# Substitutions in a nanobody designed against a bacterial glutaredoxin family protein

The target, a glutaredoxin family protein from bacteria: MQQGNERVVVYGADWCGVTTGTLRHLDQIGVPYDYVDVDQDAAASQWVKDQNKGKELKPTLDIEGEVLSAPRDYMLDDALKRHGILA

The starting nanobody, numbered sequentially along its chain: QVQLQESGGGLVQPGGSLRLSCAASGRTSSILGMGWFRQAPGKGREFVASIDGDGGSTDYTDSVKGRFTISRDNAKNTMYLQMNNLKPEDTATYYCARSGRLKFSRSEEDVRHWGQGTQVTVSS

All structures and binding effects described here were computed rather than measured.

## Aspartate in place of Ser30

With aspartate in place of Ser30 in CDR1, predicted binding was far worse. The serine had hydrogen-bonded to the target's Asp14 through both backbone and side chain, whereas the mutant could not be placed reliably. Two neighbouring carboxylates probably repelled each other.

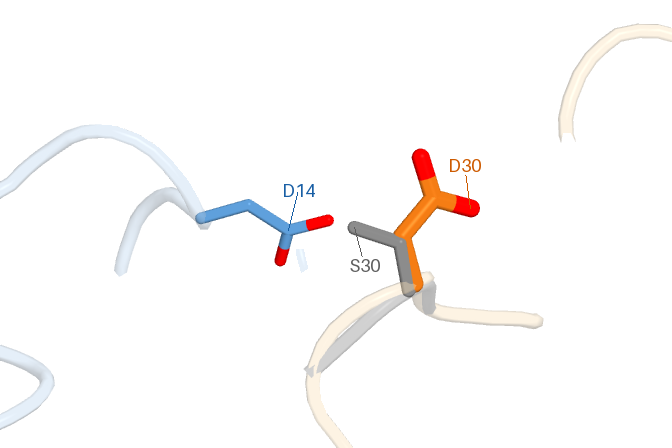
Aspartate in place of Ser30 beside the target's Asp14, with the old side chain gray, the new one orange and the target blue. Dashes in these pictures mark polar contacts in a single prediction; the description keeps to bonds found in a majority of the models.

## Arginine in place of Ser29, phenylalanine in place of Asp54

Arginine in place of Ser29 in CDR1, with phenylalanine in place of Asp54 in CDR2, was likely very detrimental to binding. Ser29 had hydrogen-bonded to the target's Asp14 and rested against Tyr35, while Asp54 had paired with its Arg24. No dependable complex emerged, and either bulky newcomer could have been responsible.

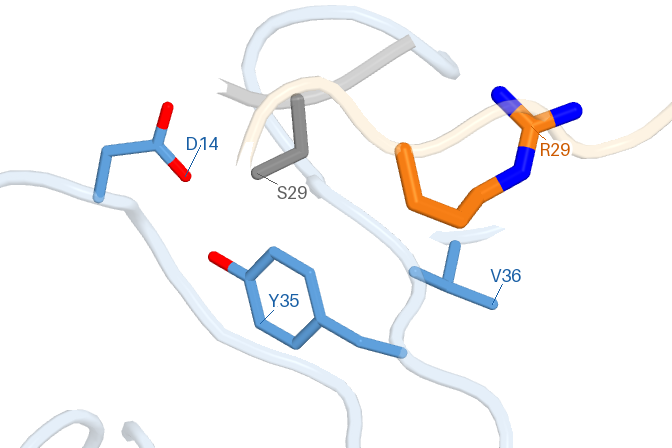
Arginine in place of Ser29, with the target's Asp14, Tyr35 and Val36.

## Lysine in place of Arg112

Relative to the parent, lysine in place of Arg112 in CDR3 strengthened the predicted association. Arginine had lain against the target's Glu6 and formed a salt bridge with it. Lysine kept both interactions, adding a salt bridge to the target's Asp34 and a hydrogen bond to its Tyr33 backbone. Its compact ammonium group may have fitted between the acids better than a broad guanidinium. This mutant became the parent.

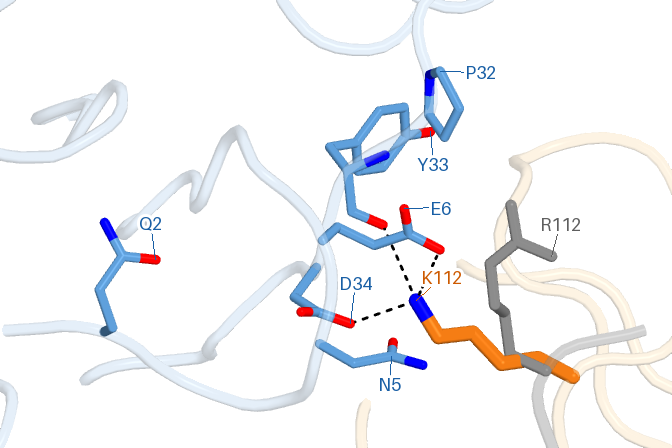
Lysine in place of Arg112, with target residues including Glu6, Tyr33 and Asp34.

## Arginine in place of Ser29, lysine in place of Ile31

With arginine in place of Ser29 and lysine in place of Ile31, both in CDR1, modelled binding was worse. Arg29 lay against the target's Gln40, abandoning serine's contacts with Asp14 and Tyr35. Lys31 hydrogen-bonded to the target's Thr20 and Asp14 backbone, but gave up isoleucine's packing on Leu23 and Tyr35. The binder's Arg27 also lost its salt bridge to Asp41, Thr28 its bond to Gln40, and Ser30 its backbone bond to Asp14. The new bonds apparently could not pay for an unsettled loop.

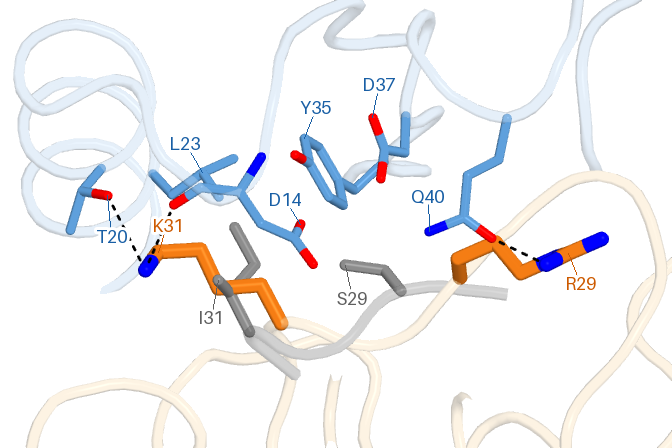
Arginine in place of Ser29 and lysine in place of Ile31, with target residues including Asp14, Thr20, Tyr35 and Gln40.

## Glutamine in place of Asp54, threonine in place of Arg101

Glutamine in place of Asp54, with threonine in place of Arg101 in CDR3, was predicted to harm binding severely. Gln54 only grazed the target's Thr20 and Arg24, without the former salt bridge. Thr101 still touched the target's Asp27 but lacked arginine's salt bridge and its hydrogen bond to that residue's backbone, as suits neither a short nor a neutral side chain. The binder's Thr28 also released Gln40. The pairing left each substitution's share unclear.

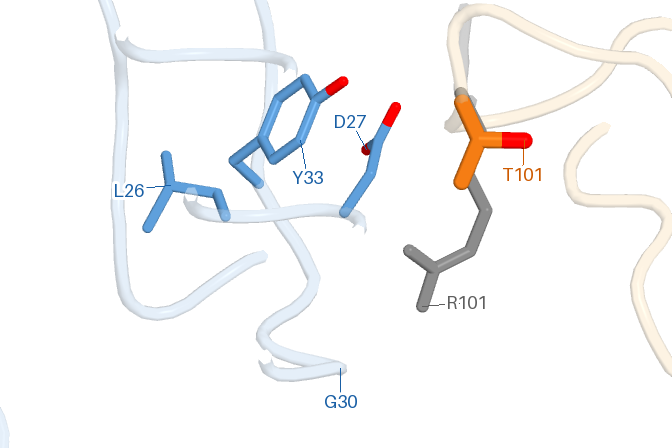
Threonine in place of Arg101, with the target's Leu26, Asp27, Gly30 and Tyr33.

## Glycine in place of Ser29, asparagine in place of Ser30

Together, glycine in place of Ser29 and asparagine in place of Ser30 strengthened the computed association. Both serine side-chain bonds to the target's Asp14 disappeared: Gly29 merely skimmed the surface, and Asn30 kept only the backbone bond. The binder's Thr28 lost its bond to Gln40, while the backbone of Gly100 in CDR3 regained one to the target's Tyr33. Glycine may have let CDR1 settle more comfortably, though the contacts alone hardly explained the gain. Both substitutions were carried forward.

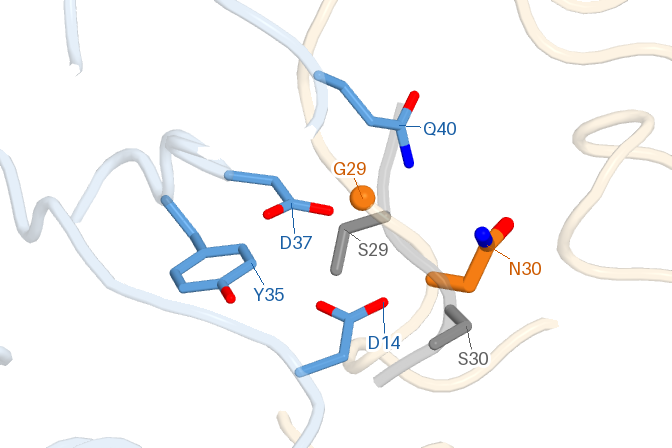
Glycine in place of Ser29 and asparagine in place of Ser30, with the target's Asp14, Tyr35, Asp37 and Gln40.

## Tyrosine in place of Thr28, asparagine in place of Asp54

With tyrosine in place of Thr28 in CDR1 and asparagine in place of Asp54, predicted binding was better. Tyr28, like threonine, only brushed the target's Tyr35 and Asp37. Asn54 traded the salt bridge with the target's Arg24 for a glancing contact with Asp14, and the binder's Lys112 lost its bond to the Tyr33 backbone. These contacts did not explain the improvement, but the Arg24 bridge was evidently dispensable. This mutant became the parent.

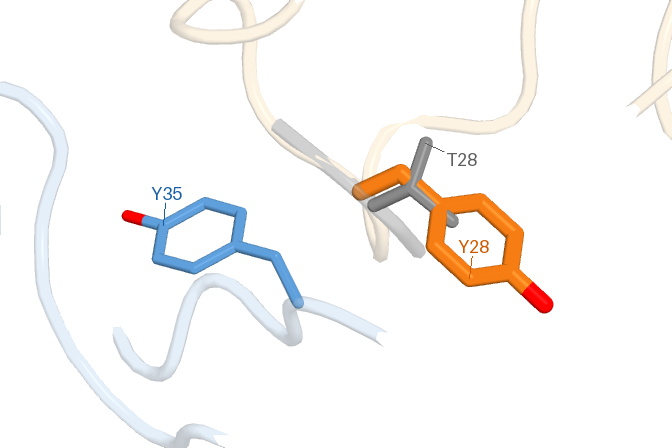
Tyrosine in place of Thr28, beside the target's Tyr35.

## Glutamine in place of Arg27, valine in place of Gly100

Glutamine in place of Arg27 in CDR1, with valine in place of Gly100, was likely very damaging to binding. Arg27 had packed against the target's Val36, formed a salt bridge with Asp41 and bonded backbone to backbone with Asp37. Gly100 had used its backbone to bind the target's Tyr33. The mutant had no trustworthy pose, perhaps through the lost charge, crowding by valine, or both.

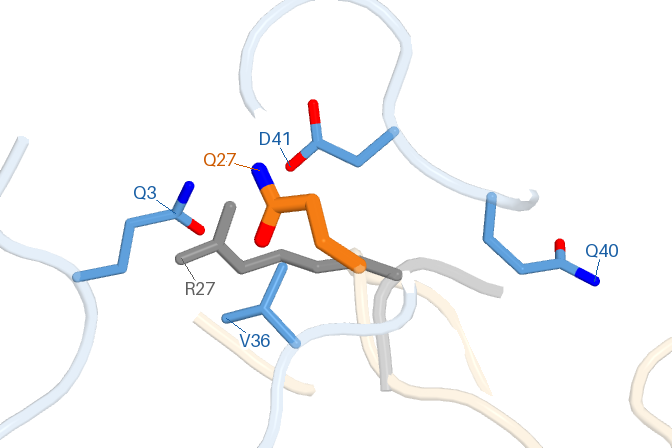
Glutamine in place of Arg27, with the target's Gln3, Val36, Gln40 and Asp41.

## Isoleucine in place of Gly29, isoleucine in place of Leu102

Isoleucine in place of both Gly29 and Leu102 greatly weakened the predicted association. Gly29 had scarcely touched the target, whereas Leu102 in CDR3 had leaned on the target's helical Leu23 and Arg24 and bonded through its backbone to Asp27. No reliable complex was found. Isoleucine branches close to the backbone, which could have strained either loop.

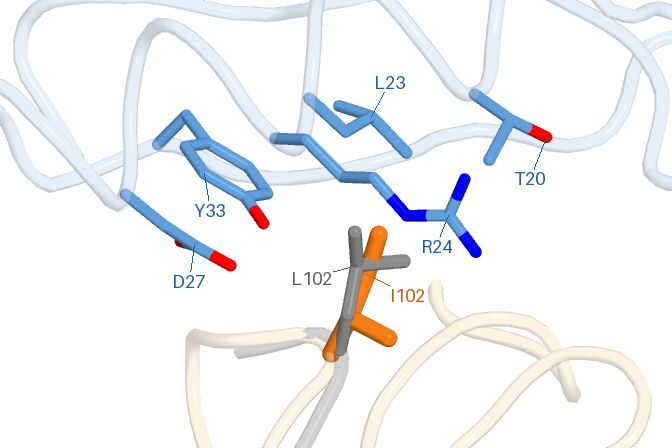
Isoleucine in place of Leu102, with target residues including Leu23, Arg24 and Asp27.

## Serine in place of Gly29, arginine in place of Lys112

With serine in place of Gly29 and arginine in place of Lys112, both reversions, modelled binding was far worse. Ser29 recovered its contacts with the target's Asp14 and Tyr35, but Arg112 bridged only to Glu6, dropping Asp34. Elsewhere, the binder's Arg27 lost its backbone bond to Asp37, framework Asn77 its bond to Gln40, and Arg101 its bond to the target's Val31 backbone. Serine's local gains seemed small beside these scattered losses.

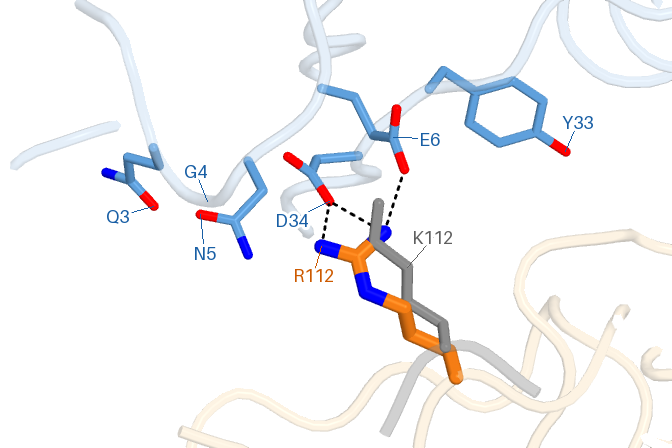
Arginine in place of Lys112, with target residues including Glu6, Tyr33 and Asp34.

## Threonine in place of Tyr28, arginine in place of Ile31

Threonine in place of Tyr28, with arginine in place of Ile31, was expected to be strongly detrimental to binding. Tyr28 had made only slight contact, but Ile31 had nestled among the target's Asp14, Thr20, Leu23 and Tyr35. The mutant could not be positioned with confidence. As with lysine, a long charged side chain may have suited this partly hydrophobic patch poorly, although neither was tested alone.

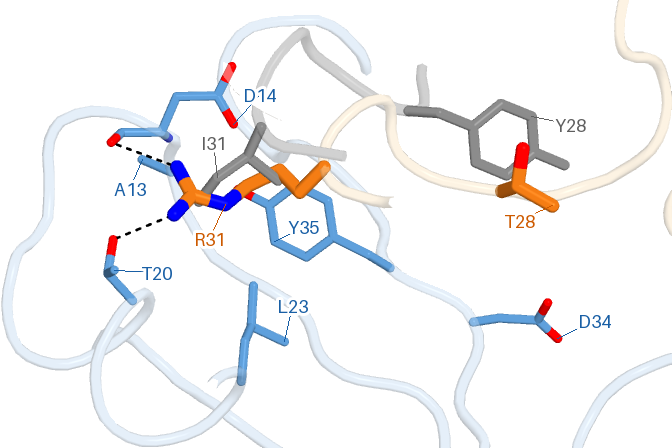
Threonine in place of Tyr28 and arginine in place of Ile31, with target residues including Asp14, Thr20, Leu23 and Tyr35.

## Tyrosine in place of Arg101

Relative to the parent, tyrosine in place of Arg101 sharply weakened the computed association. The ring still lay against the target's Asp27, but the salt bridge and the bond to its Val31 backbone were gone. The binder's Gly100 lost its bond to Tyr33 and Lys112 its packing on Glu6, while Tyr28 gained packing on Tyr35. This single substitution suggested that arginine's charged tip helped seat the rest of CDR3.

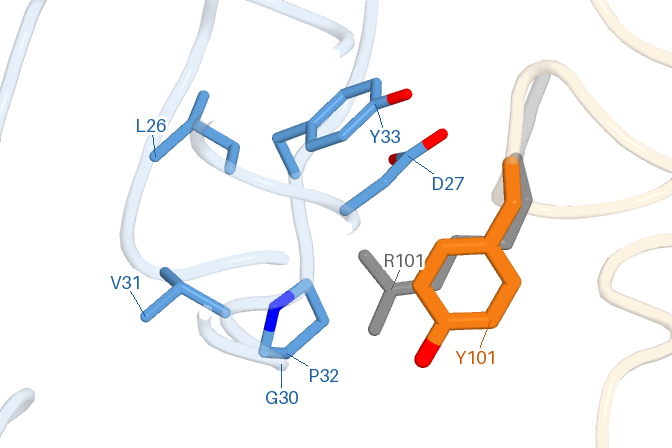
Tyrosine in place of Arg101, with target residues including Asp27, Val31 and Tyr33.

## Threonine in place of Tyr28, serine in place of Gly29

With threonine in place of Tyr28 and serine in place of Gly29, predicted binding was much worse. Thr28 grazed the target's Gln40 instead of Tyr35 and Asp37, and Ser29 packed on Tyr35 without bonding to Asp14. The binder's Arg27, Asn77 and Arg101 lost the same hydrogen bonds as in the earlier reversion to Ser29. That recurrence hinted that even a small side chain here shifted the binder.

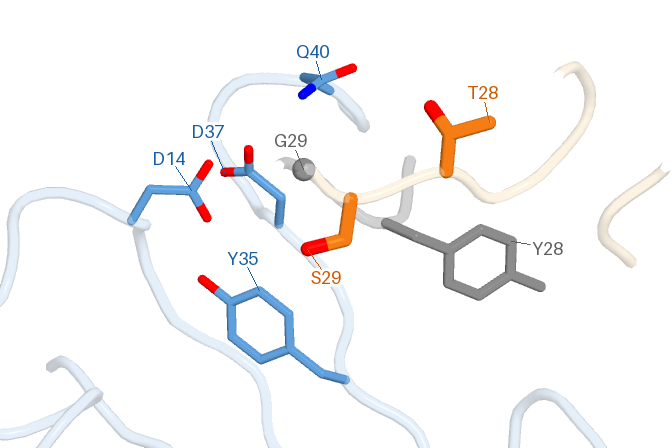
Threonine in place of Tyr28 and serine in place of Gly29, with the target's Asp14, Tyr35, Asp37 and Gln40.

## Aspartate in place of Arg101

Aspartate in place of Arg101 was likely highly detrimental to binding. Where arginine had engaged the target's Asp27 and Val31 backbone, the mutant gave no convincing complex. Reversing the charge presumably turned attraction to Asp27 into repulsion.

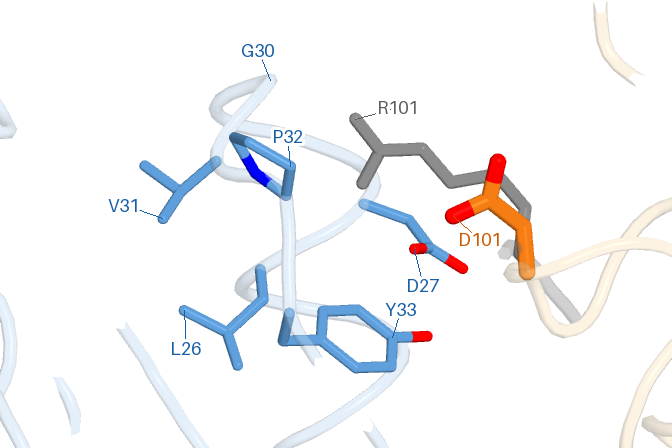
Aspartate in place of Arg101, with target residues including Asp27 and Val31.

## Aspartate in place of Gly55

Aspartate in place of Gly55 in CDR2 left the predicted association essentially unaltered. Neither residue made a lasting contact with the target, so the added charge probably sat in solvent. The parent was retained.

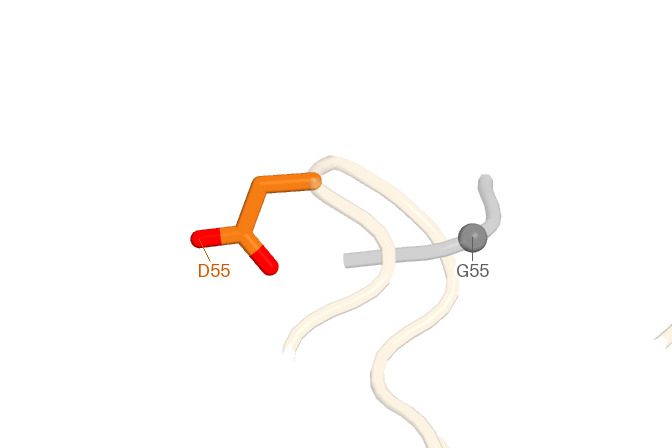
Aspartate in place of Gly55, with the parent laid onto the mutant's pose and no target residue near enough to draw.

## Glutamine in place of Arg101, methionine in place of Lys112

With glutamine in place of Arg101 and methionine in place of Lys112, modelled binding was worse. Gln101 rested on the target's Asp27 without arginine's salt bridge or bond to Val31. Met112 lost both of lysine's salt bridges and only brushed the target's Asp34, and the binder's Asn77 released Gln40. Similar length apparently could not replace charge, although the contacts did not explain why the penalty was milder than with Tyr101 alone.

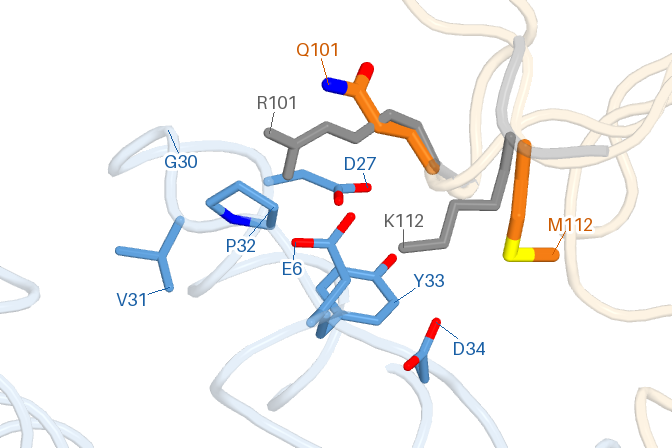
Glutamine in place of Arg101 and methionine in place of Lys112, with target residues including Glu6, Asp27, Val31 and Asp34.

## Asparagine in place of Ile31, tyrosine in place of Arg101

Asparagine in place of Ile31, with tyrosine in place of Arg101, was predicted to impair binding greatly. No dependable pose remained to replace isoleucine's packing around the target's Leu23 and Tyr35 or arginine's hold on Asp27. Tyr101 had already been very costly alone, so the effect of polar Asn31 could not be judged.

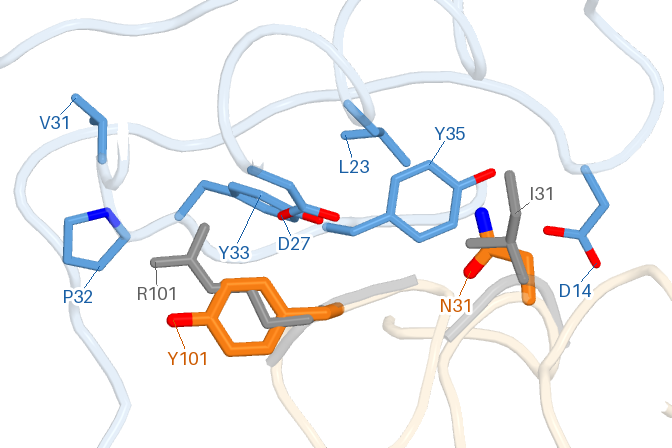
Asparagine in place of Ile31 and tyrosine in place of Arg101, laid onto the parent's pose, with target residues including Leu23, Asp27 and Tyr35.

## The best design and what the target favors

The best design carried Tyr28, Gly29, Asn30, Asn54 and Lys112. It had a confidently modelled interface and was predicted to bind far better than the starting nanobody.

Its sequence: QVQLQESGGGLVQPGGSLRLSCAASGRYGNILGMGWFRQAPGKGREFVASIDGNGGSTDYTDSVKGRFTISRDNAKNTMYLQMNNLKPEDTATYYCARSGRLKFSRSEEDVKHWGQGTQVTVSS

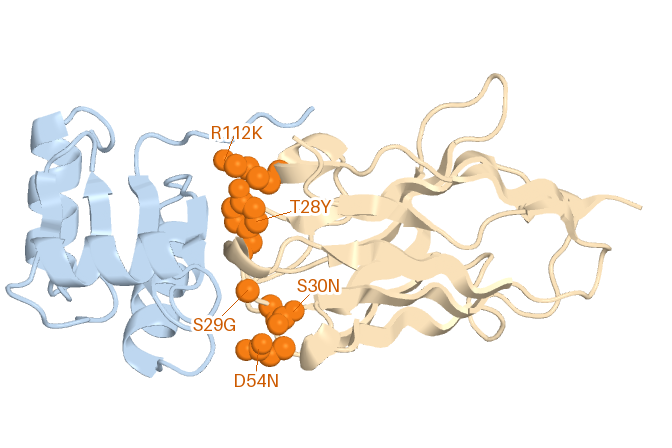
The whole final complex, with the target pale blue, the binder pale orange and the side chains that differ from the start as orange spheres.

The predictions favored positive side chains facing the target's acids. The clearest cases, both supported by single substitutions, were the binder's Arg101 against Asp27 and Lys112 between Glu6 and Asp34. Its Arg27 paired similarly with Asp41, but was never changed alone.

Aliphatic packing came from the binder's Ile31, on the patch around Leu23 and Tyr35, and Leu102, against the helix bearing Leu23 and Arg24. Backbone hydrogen bonds from the binder's Arg27, Asn30, Gly100 and Leu102 tied down the loops, while framework Asn77 and Trp114 reached the target's Gln40 and Met1. Paired substitutions suggested keeping Ile31 and Leu102, glycine at positions 29 and 100, and Tyr28, whose role remained unexplained. CDR2 needed no salt bridge at position 54 and tolerated aspartate at 55.

The predictions argued most directly against an acid at binder position 30 or 101, where it would face a target aspartate, and against trading Arg101 for an aromatic ring. They also disfavored, less decisively, bulk at position 29 and polar or charged residues at 31, even where these offered new hydrogen bonds.